The binder covers a surface of TusB where two helical stretches offer small, polar and hydrophobic side chains, and where neighbouring loops and a strand add charges and hydrogen-bonding groups. It is a helical minibinder of 65 residues.

TusB sequence: MLHIIKTVSALEDAMPLCSEQDDILLIEDAVYAANSQHNAFSHLKNRSVFVLESDAQARGIANRISPSLTIVNYSGFVELTAKQDKSLTWD

Starting binder sequence: QSLSELEREALEKFIEITKKAIEEMEEILDKWENDPEFRKKIKHLPIEEFKSIYRLKVEEYKELQ

Predicted complex (target, then binder):
């Protein structure tokens, strides 16, 4: 399953329902959790995590994204939805 | 360089990023509407959520002008 996460608080709500096979896509304000110094980053350890580039750039944190995460554009967003059998959006 | 110049440069960069994101989304939406093979490849795309994100970006861009 693909989990599309729009806020940091929504990430916390989603984590109990994320299996190890699931992909996590951080968009909008959720991109702040991609910094390893953010309190919520611990939820992302040992997970398959993607970060929308334009949202990170717009928030000035693109250079602070943990190297353990994968940066994607909107074409990459679309490919993530094609890879997984379904998606769920959390806000 | 003054603080007002740094603020203007940051705003210009934000406008450019937002415009590029809109162009990317428009290409994807055009393919969704006009390319049946693209639609088959991405059958799980939450198209209404994607359109909602697009509309929000367009409104943000208009407000920055």
């Amino acid at each position: 399953m693909l989990h599309i996460i729009k806020t940091v608080s929504a990430l916390e709500d989603a984590m109990p329902l994320c299996s190890e096979q699931d992909d996590i896509l951080l968009i909008e304000d959720a991109v702040y959790a991609a910094n390893s110094q953010h309190n919520a980053f611990s939820h992302l350890k040992n997970r398959s995590v993607f970060v929308l580039e334009s949202d990170a750039q717009a928030r000035g944190i693109a250079n602070r994204i943990s190297p353990s995460l994968t940066i994607v554009n909107y074409s990459g967003f679309v490919e993530l939805t094609a890879k997984q059998d379904k998606s769920l959006t959390w806000d | 360089q003054s603080l007002s110049e740094l603020e203007r440069e940051a705003l210009e960069k934000f406008i450019e990023i937002t415009k590029k994101a809109i162009e990317e989304m428009e290409e994807i939406l055009d393919k969704w509407e006009n390319d049946p093979e693209f639609r088959k490849k991405i059958k799980h795309l939450p198209i209404e959520e994607f359109k909602s994100i697009y509309r929000l970006k367009v409104e943000e861009y208009k407000e920055l002008q």

Every structure and every effect on binding described here comes from computation, not experiment. Each mutant is made from the best design so far, called the template, and is compared with it. Residues belong to the binder unless they are assigned to the target, TusB.

## Positions 25 and 57

M25 rests against the target's Y74, and K57 forms a salt bridge with the target's D55. Would the binder bind better or worse after M to Y at position 25 and K to S at position 57?

Worse, by prediction, so the starting design remains the template. No reliable bound arrangement emerges. Serine cannot keep the salt bridge and tyrosine may crowd its neighbours, so either could be responsible.

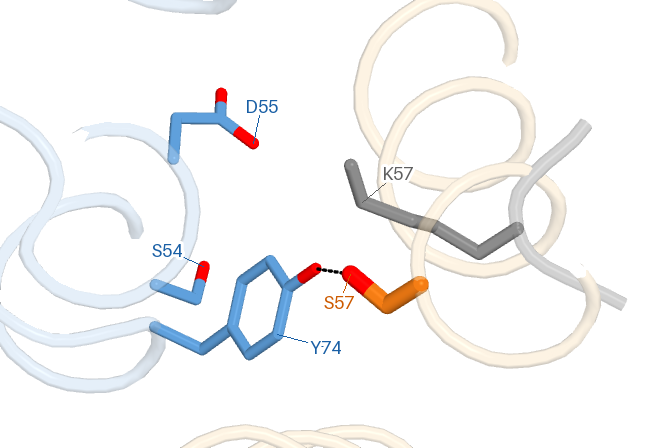
K to S at position 57 beside the target's S54, D55 and Y74, with the old side chain gray, the new one orange and target residues blue. Throughout, dashed lines are the polar contacts of just the one model drawn; only those that persist from model to model count as bonds in the text.

## Positions 46 and 56

P46, in a loop, only grazes the target's I4, T81 and S87, while L56, in the third helix, has no lasting contact. Does P to T at position 46, with L to K at position 56, hurt or help binding?

It helps in the model, and this mutant becomes the template. T46 settles against TusB's T81, and K56 forms a salt bridge with TusB's E28. Nearby, K43 takes over from H44 against the target's D85. The new charge pair is a plausible reason for the gain, though the mutations are not tested separately.

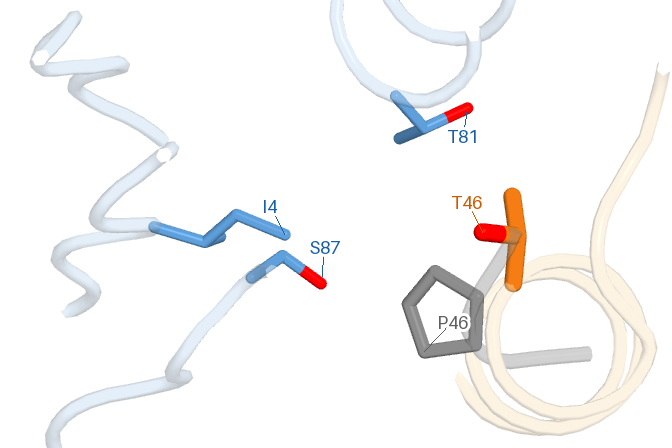
P to T at position 46, with the target's I4, T81 and S87.

## Positions 49 and 53

In the third helix, E49 hydrogen-bonds to the target's T89 and I53 lies against the target's F77. Is E to R at position 49, with I to V at position 53, bad news for binding?

Yes, predicted binding suffers badly, and the template stays. The binder can no longer be placed with confidence. Arginine may be repelled by TusB's K6, and the shorter valine may leave hydrophobic surface uncovered.

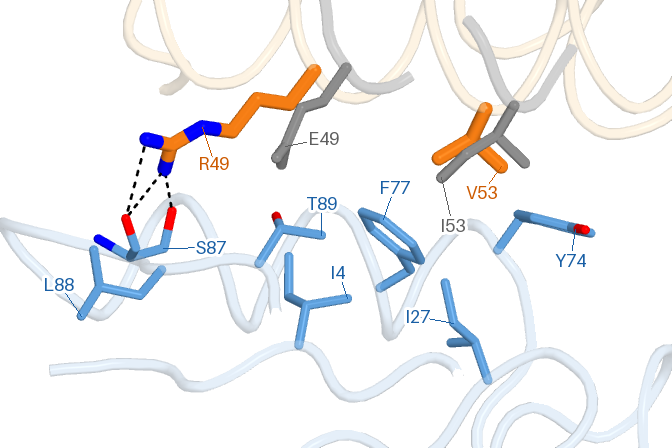
E to R at position 49 and I to V at position 53, with target residues including I27, F77 and T89.

## Position 14

F14, in the first helix, leans on the target's A58. Would binding be stronger or weaker after F to K at position 14?

Stronger, the model suggests, and K14 is carried forward. Lysine still touches the same alanine, while E49 regains a salt bridge with the target's K6 and packing against its T89. An aromatic ring seems unnecessary here, but the local contacts do not explain the improvement.

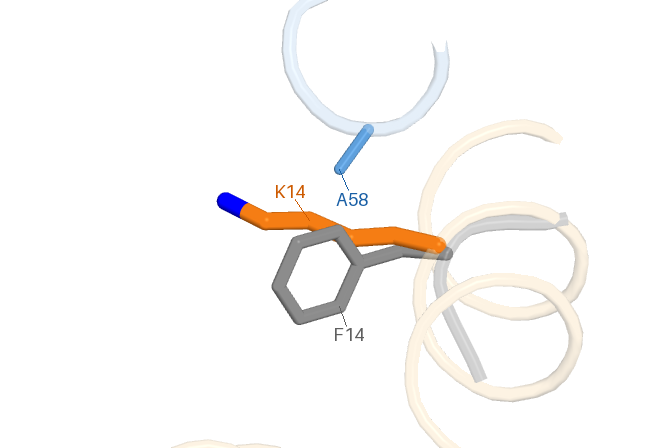
F to K at position 14, beside the target's A58.

## Positions 24 and 38

E24, in the first helix, lies against the target's Y74, and F38, in the second, meets the target's V78. Do E to L at position 24 and F to I at position 38 help or hurt?

They hurt predicted binding severely, and neither is kept. With no dependable model of the complex, the cause is uncertain. Leucine cannot make glutamate's side-chain hydrogen bonds, and removing the ring at 38 may disturb packing.

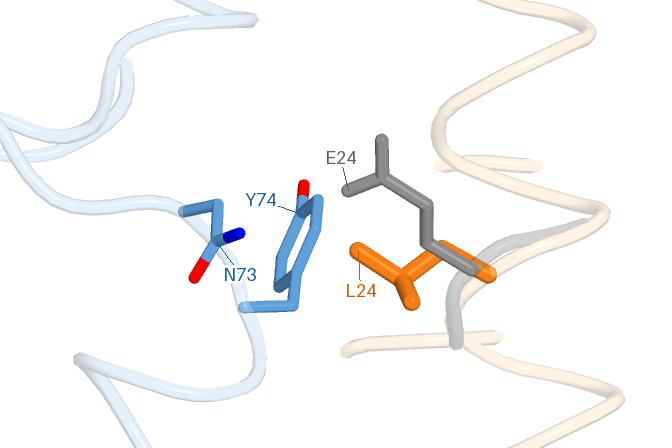
E to L at position 24 near the target's N73 and Y74, with the mutant laid onto the template's pose.

## Positions 49 and 57

E49 pairs with the target's K6 and touches its T89, while K57 pairs with the target's D55. Do E to H at position 49 and K to V at position 57 spell trouble?

Yes, computed binding falls sharply, so the template stands. H49 hydrogen-bonds to TusB's T89, and V57 merely brushes TusB's Y74. Both salt bridges vanish, K56 sits near the like-charged K6 of the target, and F50 and I53 lose some packing. Poorer charge matching probably accounts for much of the loss.

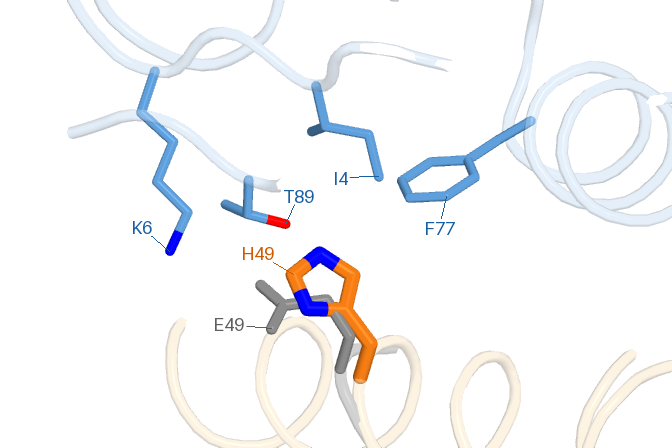
E to H at position 49, with the target's I4, K6, F77 and T89.

## Positions 17 and 28

Along the first helix, I17 covers the target's S54, Q57 and A58, and I28 sits against its Y74 and V78. Would the binder fare better or worse after I to W at position 17 and I to V at position 28?

Better, as modelled, making this the new template. W17 keeps the old partners and also reaches TusB's E53, whereas V28 makes only glancing contact. K14 loses its hold on the target's A58. The broad tryptophan ring may more than repay the packing lost elsewhere.

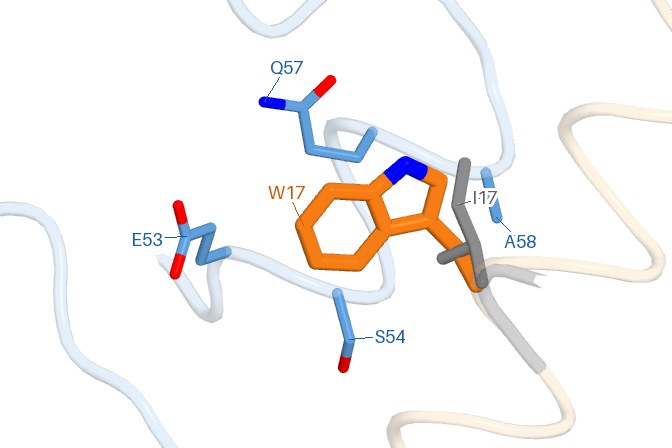
I to W at position 17, with the target's E53, S54, Q57 and A58.

## Position 46

T46 rests on the target's T81. Does T to V at position 46 hurt or help?

Neither: predicted binding is about the same, and the template keeps threonine. Valine touches the same residue, and V28 draws closer to TusB's V78. Threonine and valine have similar shapes, so the hydroxyl appears to contribute little.

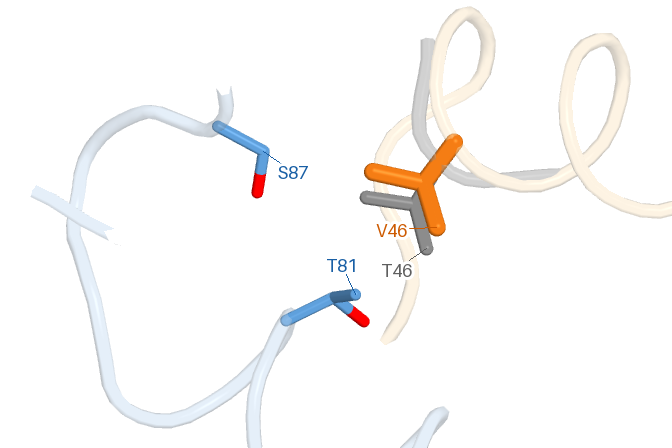
T to V at position 46, beside the target's T81 and S87.

## Positions 21 and 24

A21, in the first helix, just skims the target's S54 and Y74. E24 lies against the target's N73 and Y74, hydrogen-bonding to the former and to the backbone of the latter. Is A to L at position 21, with E to D at position 24, bad news?

Yes, expected binding is far weaker, and both are dropped. The model finds no convincing placement. Aspartate keeps the charge but may be too short for those hydrogen bonds, while leucine may not fit where alanine does.

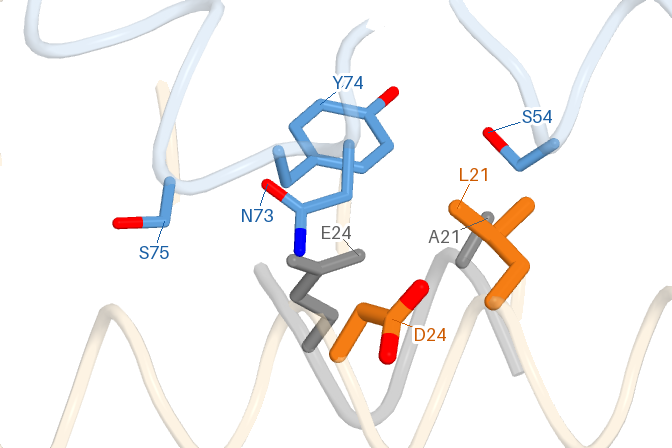
E to D at position 24 and A to L at position 21, with the target's S54, N73, Y74 and S75.

## Positions 28 and 46

V28 hardly reaches the target's Y74, S75 and V78, and T46 contacts its T81. Would binding be better or worse after V to I at position 28 and T to P at position 46, both returns to starting residues?

Better, according to the prediction, and both enter the template. I28 fits against TusB's Y74 and V78, and P46 keeps the contact with its T81. K13 gains a hydrogen bond to the target's Q57, and I53 meets the target's I27. Isoleucine's extra carbon likely fills a gap, though proline may also steady the loop.

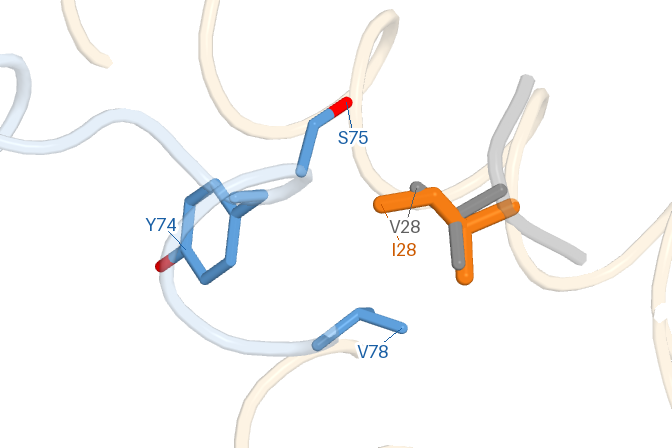
V to I at position 28, with the target's Y74, S75 and V78.

## Positions 17 and 53

W17 spans the target's E53, S54, Q57 and A58, while I53 touches the target's I27 and F77. Do W to I at position 17 and I to M at position 53 help or hurt?

They hurt greatly in the model, and the template is unchanged. I17 no longer reaches TusB's E53, M53 loses TusB's F77, and K13 lets go of TusB's Q57. Thinner packing at both sites is the likely cause, with each mutation's share unknown.

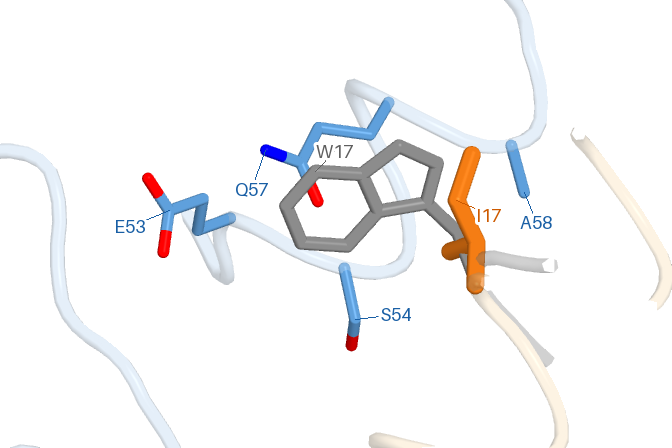
W to I at position 17, with the target's E53, S54, Q57 and A58.

## Positions 24 and 45

E24 touches the target's Y74 and hydrogen-bonds to its backbone. L45, in the loop, covers the target's V78 and T81. Are E to M at position 24 and L to S at position 45 a problem for binding?

Yes, a large one by prediction, so neither is retained. M24 lies against TusB's N73 and Y74 without the hydrogen bond, and S45 has no steady partner. E60 also comes near the target's E28, a like charge. Losing a polar anchor and a hydrophobic contact together probably explains the drop.

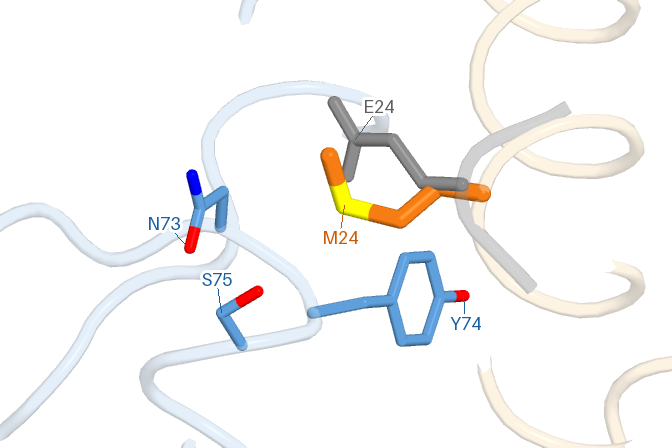
E to M at position 24, with the target's N73, Y74 and S75.

## Positions 44 and 56

H44, in the loop, touches the target's D85, and K56 forms its salt bridge with the target's E28. Would the binder hold better or worse after H to R at position 44 and K to R at position 56?

Neither, as computed binding is similar, and the template stays. R56 preserves the salt bridge, while R44 keeps histidine's contact and adds a hydrogen bond to the backbone of TusB's A82. Either positive side chain seems to serve at 56, and an extra hydrogen bond need not bring a gain.

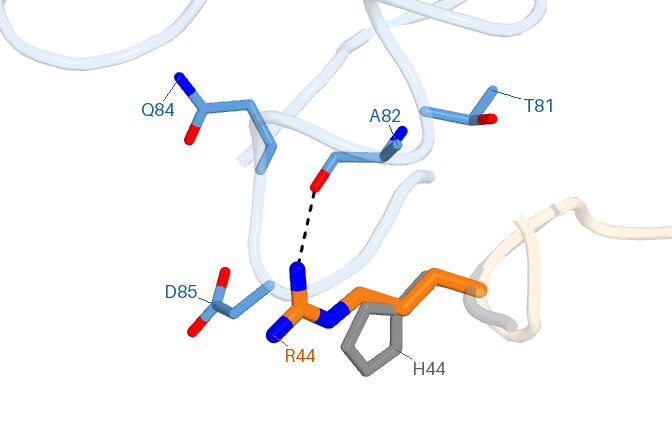
H to R at position 44, with the target's T81, A82, Q84 and D85.

## Positions 42 and 45

In the loop, I42 contacts the target's V78 and A82, and L45 contacts its V78 and T81. Does I to A at position 42, with L to I at position 45, hurt or help?

Neither, in the prediction, and the mutations are not adopted. Both new side chains only graze the target. Close packing here appears dispensable, at least when the replacements remain nonpolar.

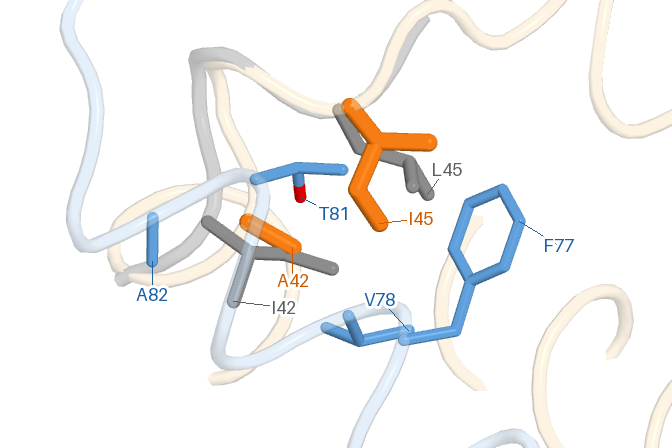
L to I at position 45 and I to A at position 42, with the target's F77, V78, T81 and A82.

## Position 44

H44 sits against the target's D85. Is H to Q at position 44 bad news for binding?

No, the predicted effect is neutral, and histidine remains. Q44 lightly brushes TusB's T81, Q84 and D85. Together with the arginine mutant, this suggests a position tolerant of different polar side chains.

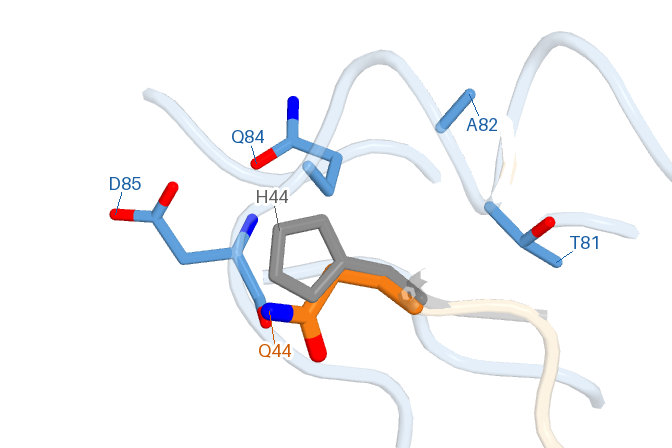
H to Q at position 44, with the target's T81, A82, Q84 and D85.

## Position 49

E49 forms a salt bridge with the target's K6 and rests on its T89. Would binding be better or worse after E to Q at position 49?

Neither, it is expected to be similar, and the template keeps glutamate. Q49 loses the salt bridge and scarcely reaches TusB's T89, so that charge pair seems optional. The earlier losses with arginine and histidine may therefore reflect those particular side chains, or the accompanying mutations at 53 and 57.

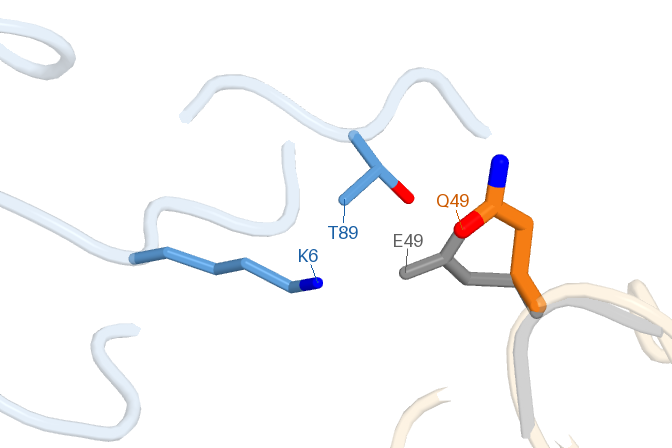
E to Q at position 49, beside the target's K6 and T89.

## What TusB wants from a binder

The best design overall is the mutant that restores I28 and P46. It differs from the start by F to K at position 14, I to W at position 17 and L to K at position 56. Its predicted binding is far better, and its interface is modelled with confidence.

Final binder sequence: QSLSELEREALEKKIEWTKKAIEEMEEILDKWENDPEFRKKIKHLPIEEFKSIYRKKVEEYKELQ

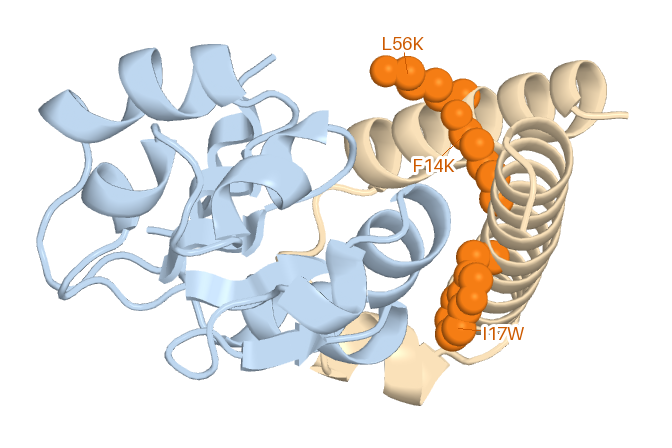
The whole final complex, with the target pale blue, the binder pale orange and side chains that differ from the start as orange spheres.

In the first helix, the predictions favor a broad aromatic residue at 17 over the target's E53, S54, Q57 and A58, and lysine over phenylalanine at 14. They also favor glutamate at 24, which reaches the backbone of the target's Y74. Hydrophobic M25, I28, F50 and I53 together cover TusB's I27, Y74, F77 and V78, while positive side chains at 56 and 57 match its E28 and D55.

The model is more forgiving in the loop, accepting other nonpolar residues at 42 and 45 and other polar ones at 44. It also accepts glutamine at 49 in the third helix. The warnings all come from paired mutations, so each is tentative: avoid replacing E24, removing the charge at 57, swapping I53 for valine or methionine, enlarging A21, putting serine at 45, or placing arginine or histidine at 49.